# Mutating a minibinder against a GIY-YIG domain-containing protein

The binder covers a mixed surface on its target, a GIY-YIG domain-containing protein: mostly loops, flanked by part of a helix and some strand, with a hydrophobic patch among many charged side chains.

Target sequence: MNSKDLKIYGFKVWTPLDEQMIRSLPPEHGVYVMRLNRVFGRLKGESDILYVGSTDDLRQRIVNNYWRGRGGRTTKRIHNYLFKRNYLSQVEVSWVVCQSPKNLEAKILERYENEHHELPPWNRQK

Starting binder, 65 residues: QRRRKFSAEDLEFYEMEFEWALEELREARRAGGGGDDEEEEKLEEEVRRARRRFRELLAIFRADQ

A model of the two together, with the target as the first chain:
Amino acid sequence: MNSKDLKIYGFKVWTPLDEQMIRSLPPEHGVYVMRLNRVFGRLKGESDILYVGSTDDLRQRIVNNYWRGRGGRTTKRIHNYLFKRNYLSQVEVSWVVCQSPKNLEAKILERYENEHHELPPWNRQK
Amino acid sequence: QRRRKFSAEDLEFYEMEFEWALEELREARRAGGGGDDEEEEKLEEEVRRARRRFRELLAIFRADQ
Repeated sequence: MNSKDLKIYGFKVWTPLDEQMIRSLPPEHGVYVMRLNRVFGRLKGESDILYVGSTDDLRQRIVNNYWRGRGGRTTKRIHNYLFKRNYLSQVEVSWVVCQSPKNLEAKILERYENEHHELPPWNRQK
Repeated sequence: QRRRKFSAEDLEFYEMEFEWALEELREARRAGGGGDDEEEEKLEEEVRRARRRFRELLAIFRADQ
């Protein structure tokens, strides 16, 4: 499962995580995806998908938690990867506004896990 | 189909997961002071799983070299 397979869910535009992108985020319910600028190996197959998340407020989640590092443990983890592990310049984000973001997130992650036998590397594994 | 060779970059994602699990446990131990044994036990289990996964995949990486 690659980022191109997510077009059917509305993930058509991929933008670097920067000041221009964060200013464009709506304060809406939605799902967001982080991708690497290259494919990498999984237990089965390969992918470019780093993380899938859902939120009641796309702007608050991405700006305050990932960009500014003001969130809980999971968002601080990703903030550190972006800024301490130098992933910021290698990552792009796409998002969709939707009414049931947790349901869409679960659908994508289930499909990902069925194909790769694990969740994306920045998601918490089970 | 030919299986993609497991690379050092692929392994790094699992090492990062293990390192973060360790940091979560260390942080909980500093903050908890012994009052939240259930949370600490959950984090200890996460560290054990992440360490085991990383070690198993490190062995695969070495076998591919």

The binder's first helix makes most of the contacts, helped by its N-terminal loop and second helix. Each step mutates the incumbent, the best design so far. Every structure and binding outcome here comes from computation, with nothing measured.

## Tyr14Pro, Glu17Gln, Glu19Lys and Glu24Val

Is this variant predicted to bind more tightly than the incumbent? No, much more weakly. In the first helix, Tyr14 loses its hydrogen bonds to the target's Arg42 and Glu118, while Glu19 and Glu24 give up salt bridges to target Arg85 and Arg124. Gln17 only grazes the surface. Proline may also distort the helix, though no single mutation can be blamed.

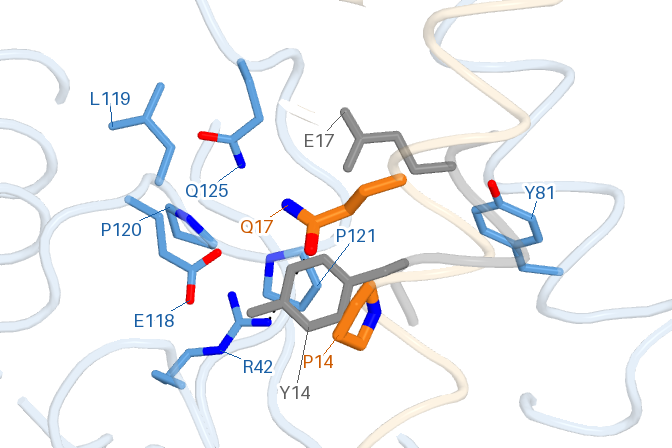
Glu17Gln and Tyr14Pro near target Arg42, Glu118 and Gln125, with old side chains gray, new ones orange and target residues blue. Only one of the repeated predictions is pictured each time, with dashes for its possible hydrogen bonds; the text counts only contacts that most of the models share.

## Glu45Arg

Suppose the binder carries Glu45Arg: is it a poorer binder in the model? No, about as good as before. Neither side chain at this second-helix position holds a steady contact with the target, and the starting design stays.

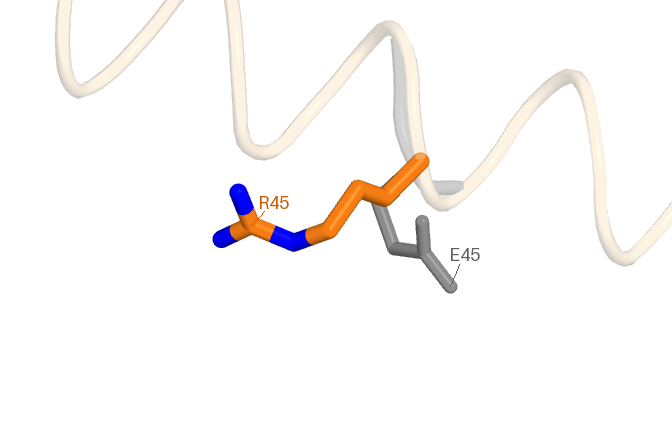
Glu45Arg, with no target residue close enough to draw.

## Phe13Gln, Glu17Gln, Glu24Ile and Leu43Ile

Do these mutations weaken predicted binding? Yes, greatly. The model cannot place the binder reliably, so the new contacts are unknown. Binder Phe13 normally nestles among the target's Phe40, Leu50, Tyr87 and Pro121, a greasy patch that probably suits polar glutamine badly. Glu24's acid also goes, so the cause may be shared.

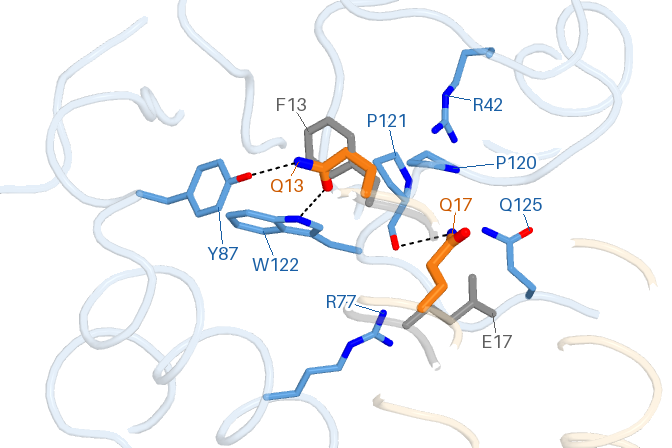
Phe13Gln and Glu17Gln, with target Tyr87, Pro121 and Gln125.

## Arg4Glu, Phe13Leu, Glu17Arg and Trp20Gln

Does this set make the modelled complex less stable? Yes, far less. The binder shifts, and its loop loses the salt bridge from Arg4 to target Glu46. Leu13 reaches only the target's Phe40 and Pro121, while Arg17 still meets Gln125. Gln20 hydrogen-bonds to target Tyr81 but covers less of that helix than tryptophan does.

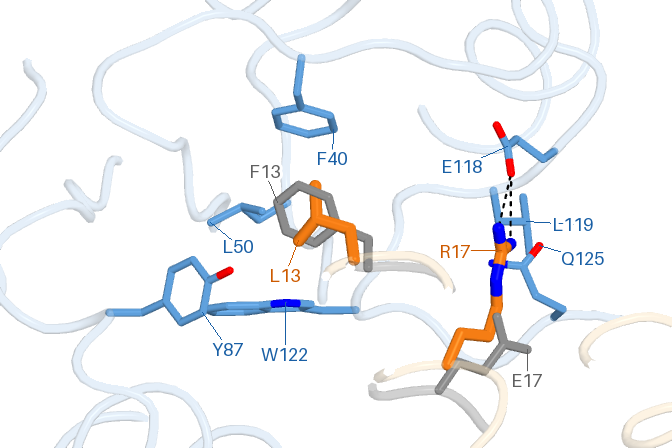
Phe13Leu and Glu17Arg, with target Phe40, Leu50, Tyr87 and Gln125.

## Glu9Gly, Tyr14Arg, Glu17Asp and Glu46Gln

What is the predicted impact of these mutations? Strongly negative. Binder positions 9 and 46 lose their salt bridges to target Arg38 and Arg124. Arg14 pairs with the target's Glu118 but sits near its positive Arg42, and Asp17 brings negative charge close to Glu118. With opposite charges side by side, this spot plausibly favors a neutral hydrogen-bonder like tyrosine at 14.

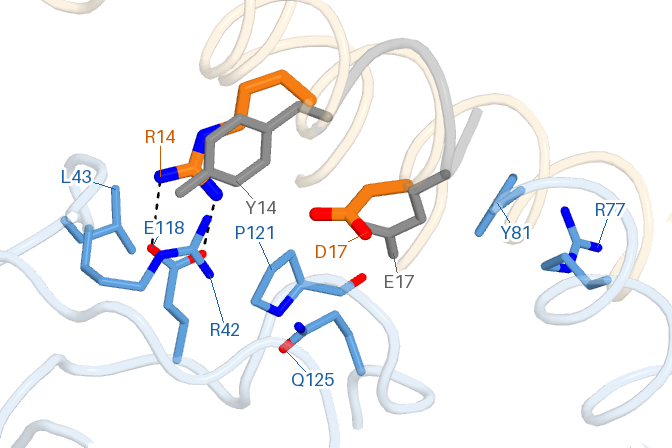
Tyr14Arg and Glu17Asp, with target Arg42, Glu118 and Gln125.

## Glu9Leu, Glu12Gln, Glu46Lys and Arg53Gln

Does this combination help, hurt or leave predicted binding alone? It is neutral, and is not kept. Salt bridges to the target's Arg38, Arg85 and Arg124 disappear, but other contacts may compensate. Leu9 still leans on Arg38, Gln12 hydrogen-bonds to target Tyr87, and Gln53 meets target Leu43. Lys46, despite sitting near the like-charged Arg124, bonds to the backbone of target Gln125.

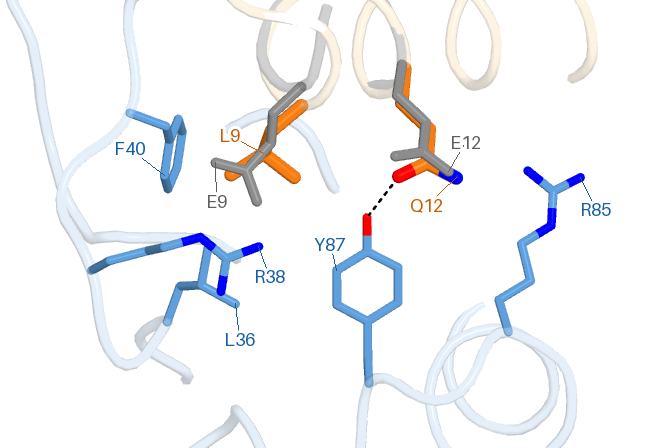
Glu9Leu and Glu12Gln, with target Arg38, Arg85 and Tyr87.

## Glu17Lys, Glu23Asp, Asp37Pro and Glu39Lys

Is this variant expected to bind more tightly? Yes, and it becomes the incumbent. Where Glu17 simply rests against target Gln125, Lys17 also lies along Pro121 and hydrogen-bonds to the backbone of Pro120 and Asn123. Backbone carbonyls are natural partners for lysine's positive tip.

Also in the first helix, Asp23 makes a new salt bridge to target Arg77, and Tyr14 gains a bond to the backbone of target Leu43. Pro37 and Lys39, in the second helix, have no steady target contacts. Positions 17 and 23 look the likeliest contributors, but neither is tested alone.

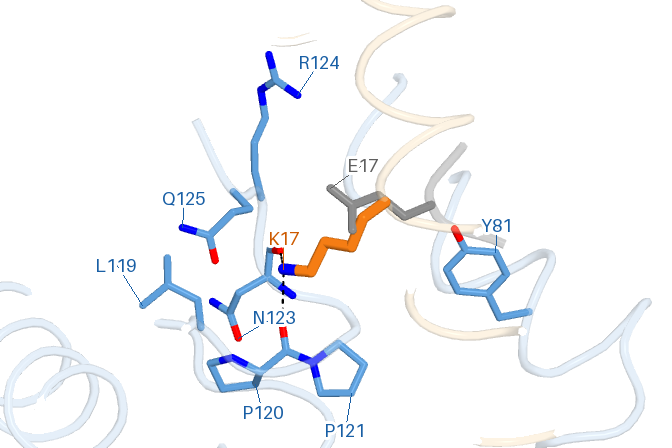
Glu17Lys, with target Pro120, Pro121, Asn123 and Gln125.

## Gln1Glu, Glu9Lys, Phe13Trp and Leu57Arg

With these mutations, is the design predicted to be a poorer binder? Yes, a much poorer one. Lys9 turns the salt bridge with target Arg38 into a meeting of like charges. Trp13 keeps the hydrophobic contacts and adds target Leu36, but its bulk may disturb the fit, as Tyr14 loses its bond to target Leu43. Arg57 still touches that leucine, and Glu1 stays uninvolved.

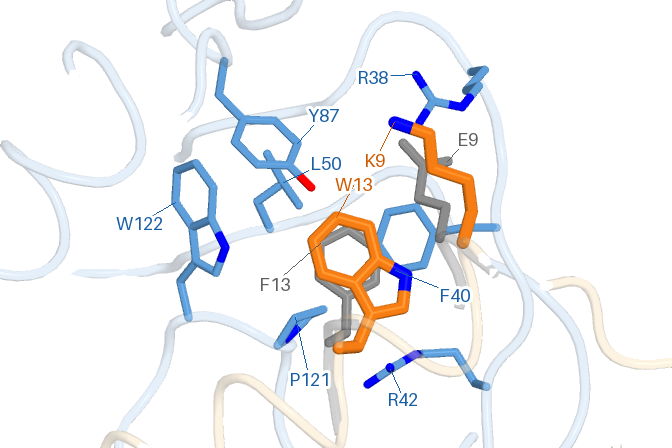
Phe13Trp and Glu9Lys, with target Arg38, Phe40, Leu50 and Tyr87.

## Glu45Arg on the Lys17 design

Does Glu45Arg make this incumbent a weaker binder in the model? Yes, it does. Position 45 again has no steady partner, although binder Lys17 slips off target Gln125. The contacts do not really explain the result, but a mutation that is neutral in one background can evidently cost in another.

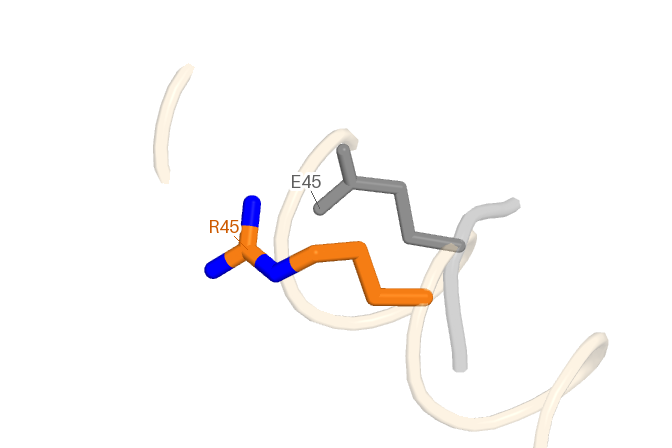
Glu45Arg, with no target residue near enough to show.

## Leu57Val

Does Leu57Val destabilize the predicted complex? No, it becomes more stable, and the mutation is carried forward. Leucine in the second helix presses against target Leu43, whereas the shorter valine only brushes it. Meanwhile, binder Arg3 settles along the target's Gly41 and Arg42 and forms a backbone-to-backbone hydrogen bond with Leu43. The smaller side chain may make room for the N-terminal loop.

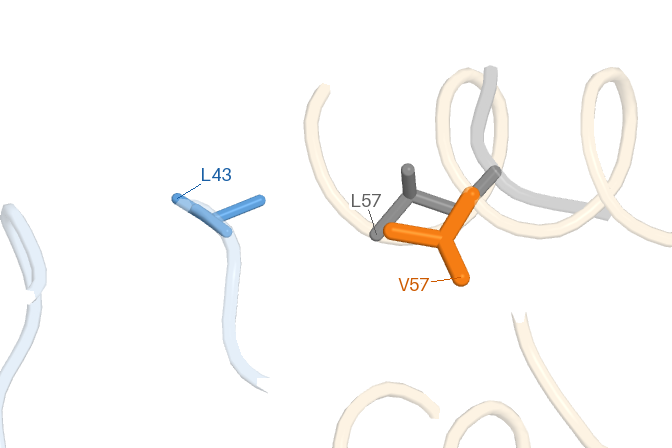
Leu57Val beside target Leu43.

## Glu9Gln

How does Glu9Gln affect predicted binding? Negligibly, most likely, so Glu9 stays. Glutamine trades the salt bridge with target Arg38 for hydrogen bonds to Arg38 and Tyr87 and contact with Leu36. A negative charge seems optional at this point on the first helix.

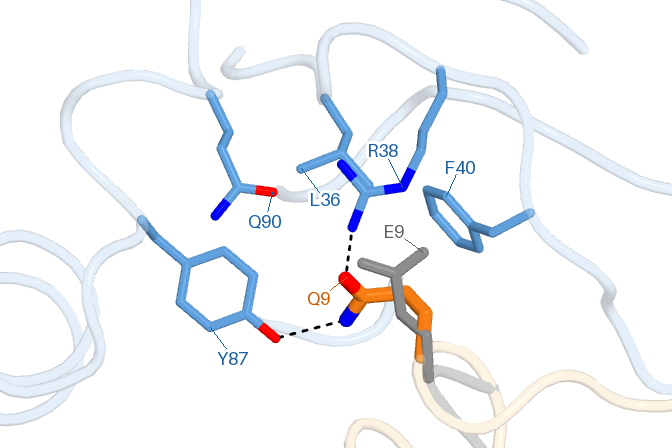
Glu9Gln, with target Leu36, Arg38 and Tyr87.

## Arg3Val, Glu12Ser, Tyr14Trp and Lys17Glu

Do these mutations help or hurt in the model, or neither? They hurt. Val3 lets go of the target loop, and Ser12 loses the bonds to target Arg85 and Tyr87. Trp14 keeps a hydrogen bond to target Glu118, but not those to Arg42 and Leu43. Glu17 gains a salt bridge to Arg42, yet sits near the negative Glu118 and gives up lysine's backbone bonds.

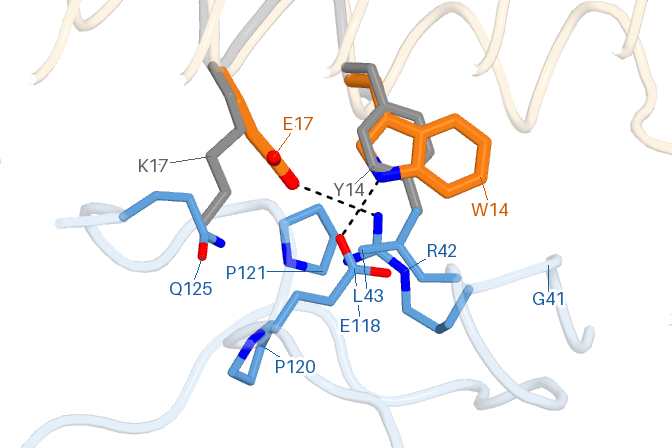
Lys17Glu and Tyr14Trp, with target Arg42, Leu43, Glu118 and Pro120.

## Asp10Thr, Phe13Ala, Asp23Glu and Arg49His

Is this variant predicted to bind more tightly than the incumbent? No, far more weakly, and the model finds no dependable placement. In the incumbent, Asp10 and Arg49 bond to the backbone of target Gly41 and Lys126, and Asp23 pairs with target Arg77. All are altered, and alanine at 13 would probably leave the hydrophobic patch unfilled.

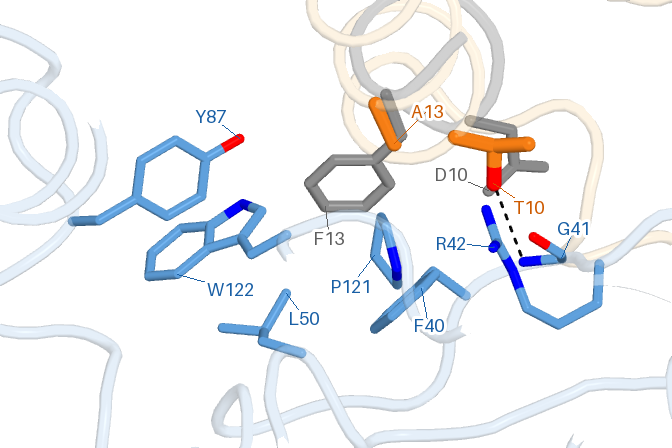
Phe13Ala and Asp10Thr, with target Phe40, Gly41, Leu50 and Tyr87.

## Phe13Leu

Suppose Phe13Leu comes alone: does predicted binding suffer? No, it is about the same, and the incumbent stands. Leucine still reaches the target's Phe40, Leu50, Tyr87 and Pro121, so a ring seems unnecessary. Binder Lys5 and Phe6 take over the loop contacts from Arg3. The earlier drop with Leu13 may therefore reflect its companion mutations or its background.

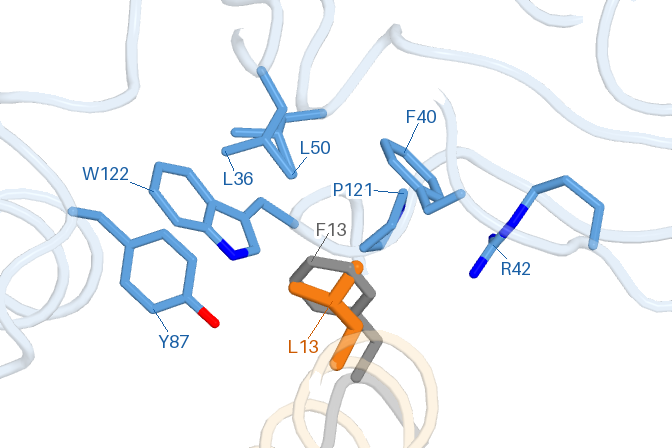
Phe13Leu, with target Phe40, Leu50, Tyr87 and Pro121.

## Arg2Lys, Arg3Tyr, Glu9Asp and Phe13Leu

Does this set make a weaker binder in the model? No, just an equivalent one, which is not adopted. Asp9 preserves the salt bridge to target Arg38, and Leu13 again covers the patch. Lys2 and Tyr3 make no steady contacts, but binder Phe6 lies against target Gly41 and Arg42, perhaps standing in for Arg3.

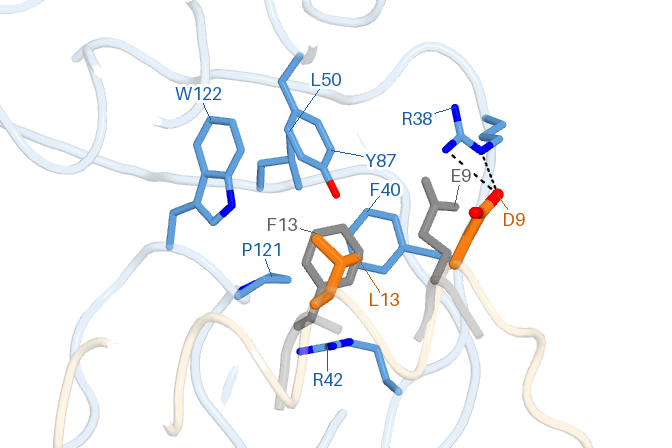
Phe13Leu and Glu9Asp, with target Arg38, Phe40, Leu50 and Tyr87.

## Phe13Tyr

Does Phe13Tyr make the computed association less stable? No, stability is about the same, and Phe13 remains. Tyrosine's ring meets the same hydrophobic target residues, and its hydroxyl finds no evident hydrogen-bond partner.

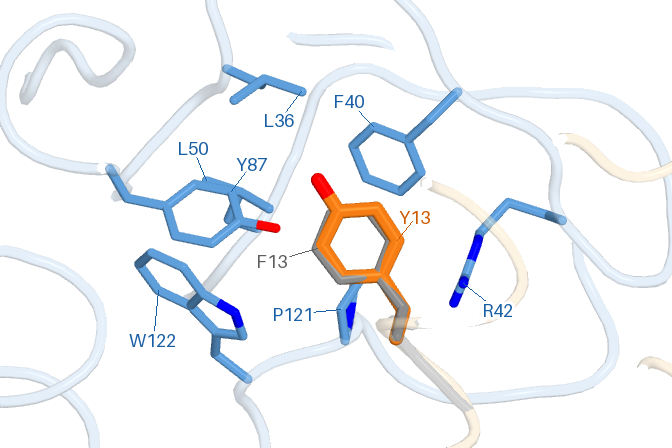
Phe13Tyr, with target Phe40, Leu50, Tyr87 and Pro121.

## The final design and what the target wants

The best design carries Glu17Lys, Glu23Asp, Asp37Pro, Glu39Lys and Leu57Val. It is predicted to bind far better than the starting design, with a confidently modelled interface.

Final binder: QRRRKFSAEDLEFYEMKFEWALDELREARRAGGGGDPEKEEKLEEEVRRARRRFREVLAIFRADQ

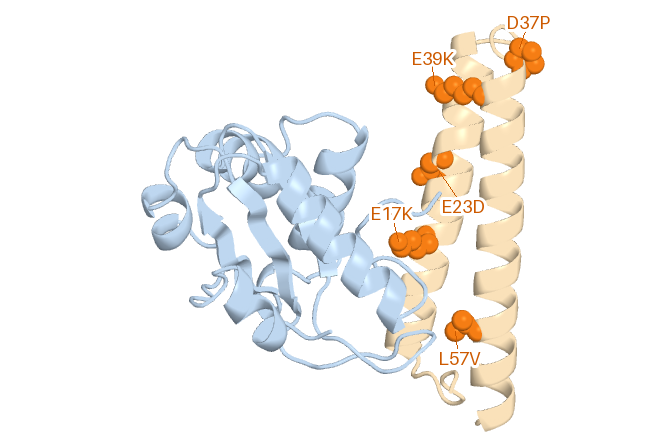
The final complex, with the target pale blue, the binder pale orange and the side chains that differ from the start as orange spheres.

The predictions favor a first helix anchored by phenylalanine, tyrosine or leucine at binder position 13, against the target's Phe40, Leu50, Tyr87 and Pro121. They favor Tyr14 between target Arg42 and Glu118, Lys17 reaching the backbone of target Pro120 and Asn123, and Trp20 spread across target Thr74, Arg77 and Trp122 to Arg124. Support for these last three comes from combined mutations.

Around this core, binder acids at 9, 12, 23, 24 and 46 meet target Arg38, Arg85, Arg77, Arg73 and Arg124 respectively, though glutamine serves equally well at 9. Binder Asp10 and Arg49 add bonds to the target's backbone. Valine is preferred to leucine at 57, apparently letting the N-terminal loop lie along target Gly41 to Leu43.

Designs predicted to bind much more weakly include those with glutamine, alanine or tryptophan at 13, proline or arginine at 14, glutamine at 20, or glycine or lysine at 9. Each came with other mutations, so these are cautions only. The predictions also argue against Arg45 in the improved background, even though it makes no steady contact with the target.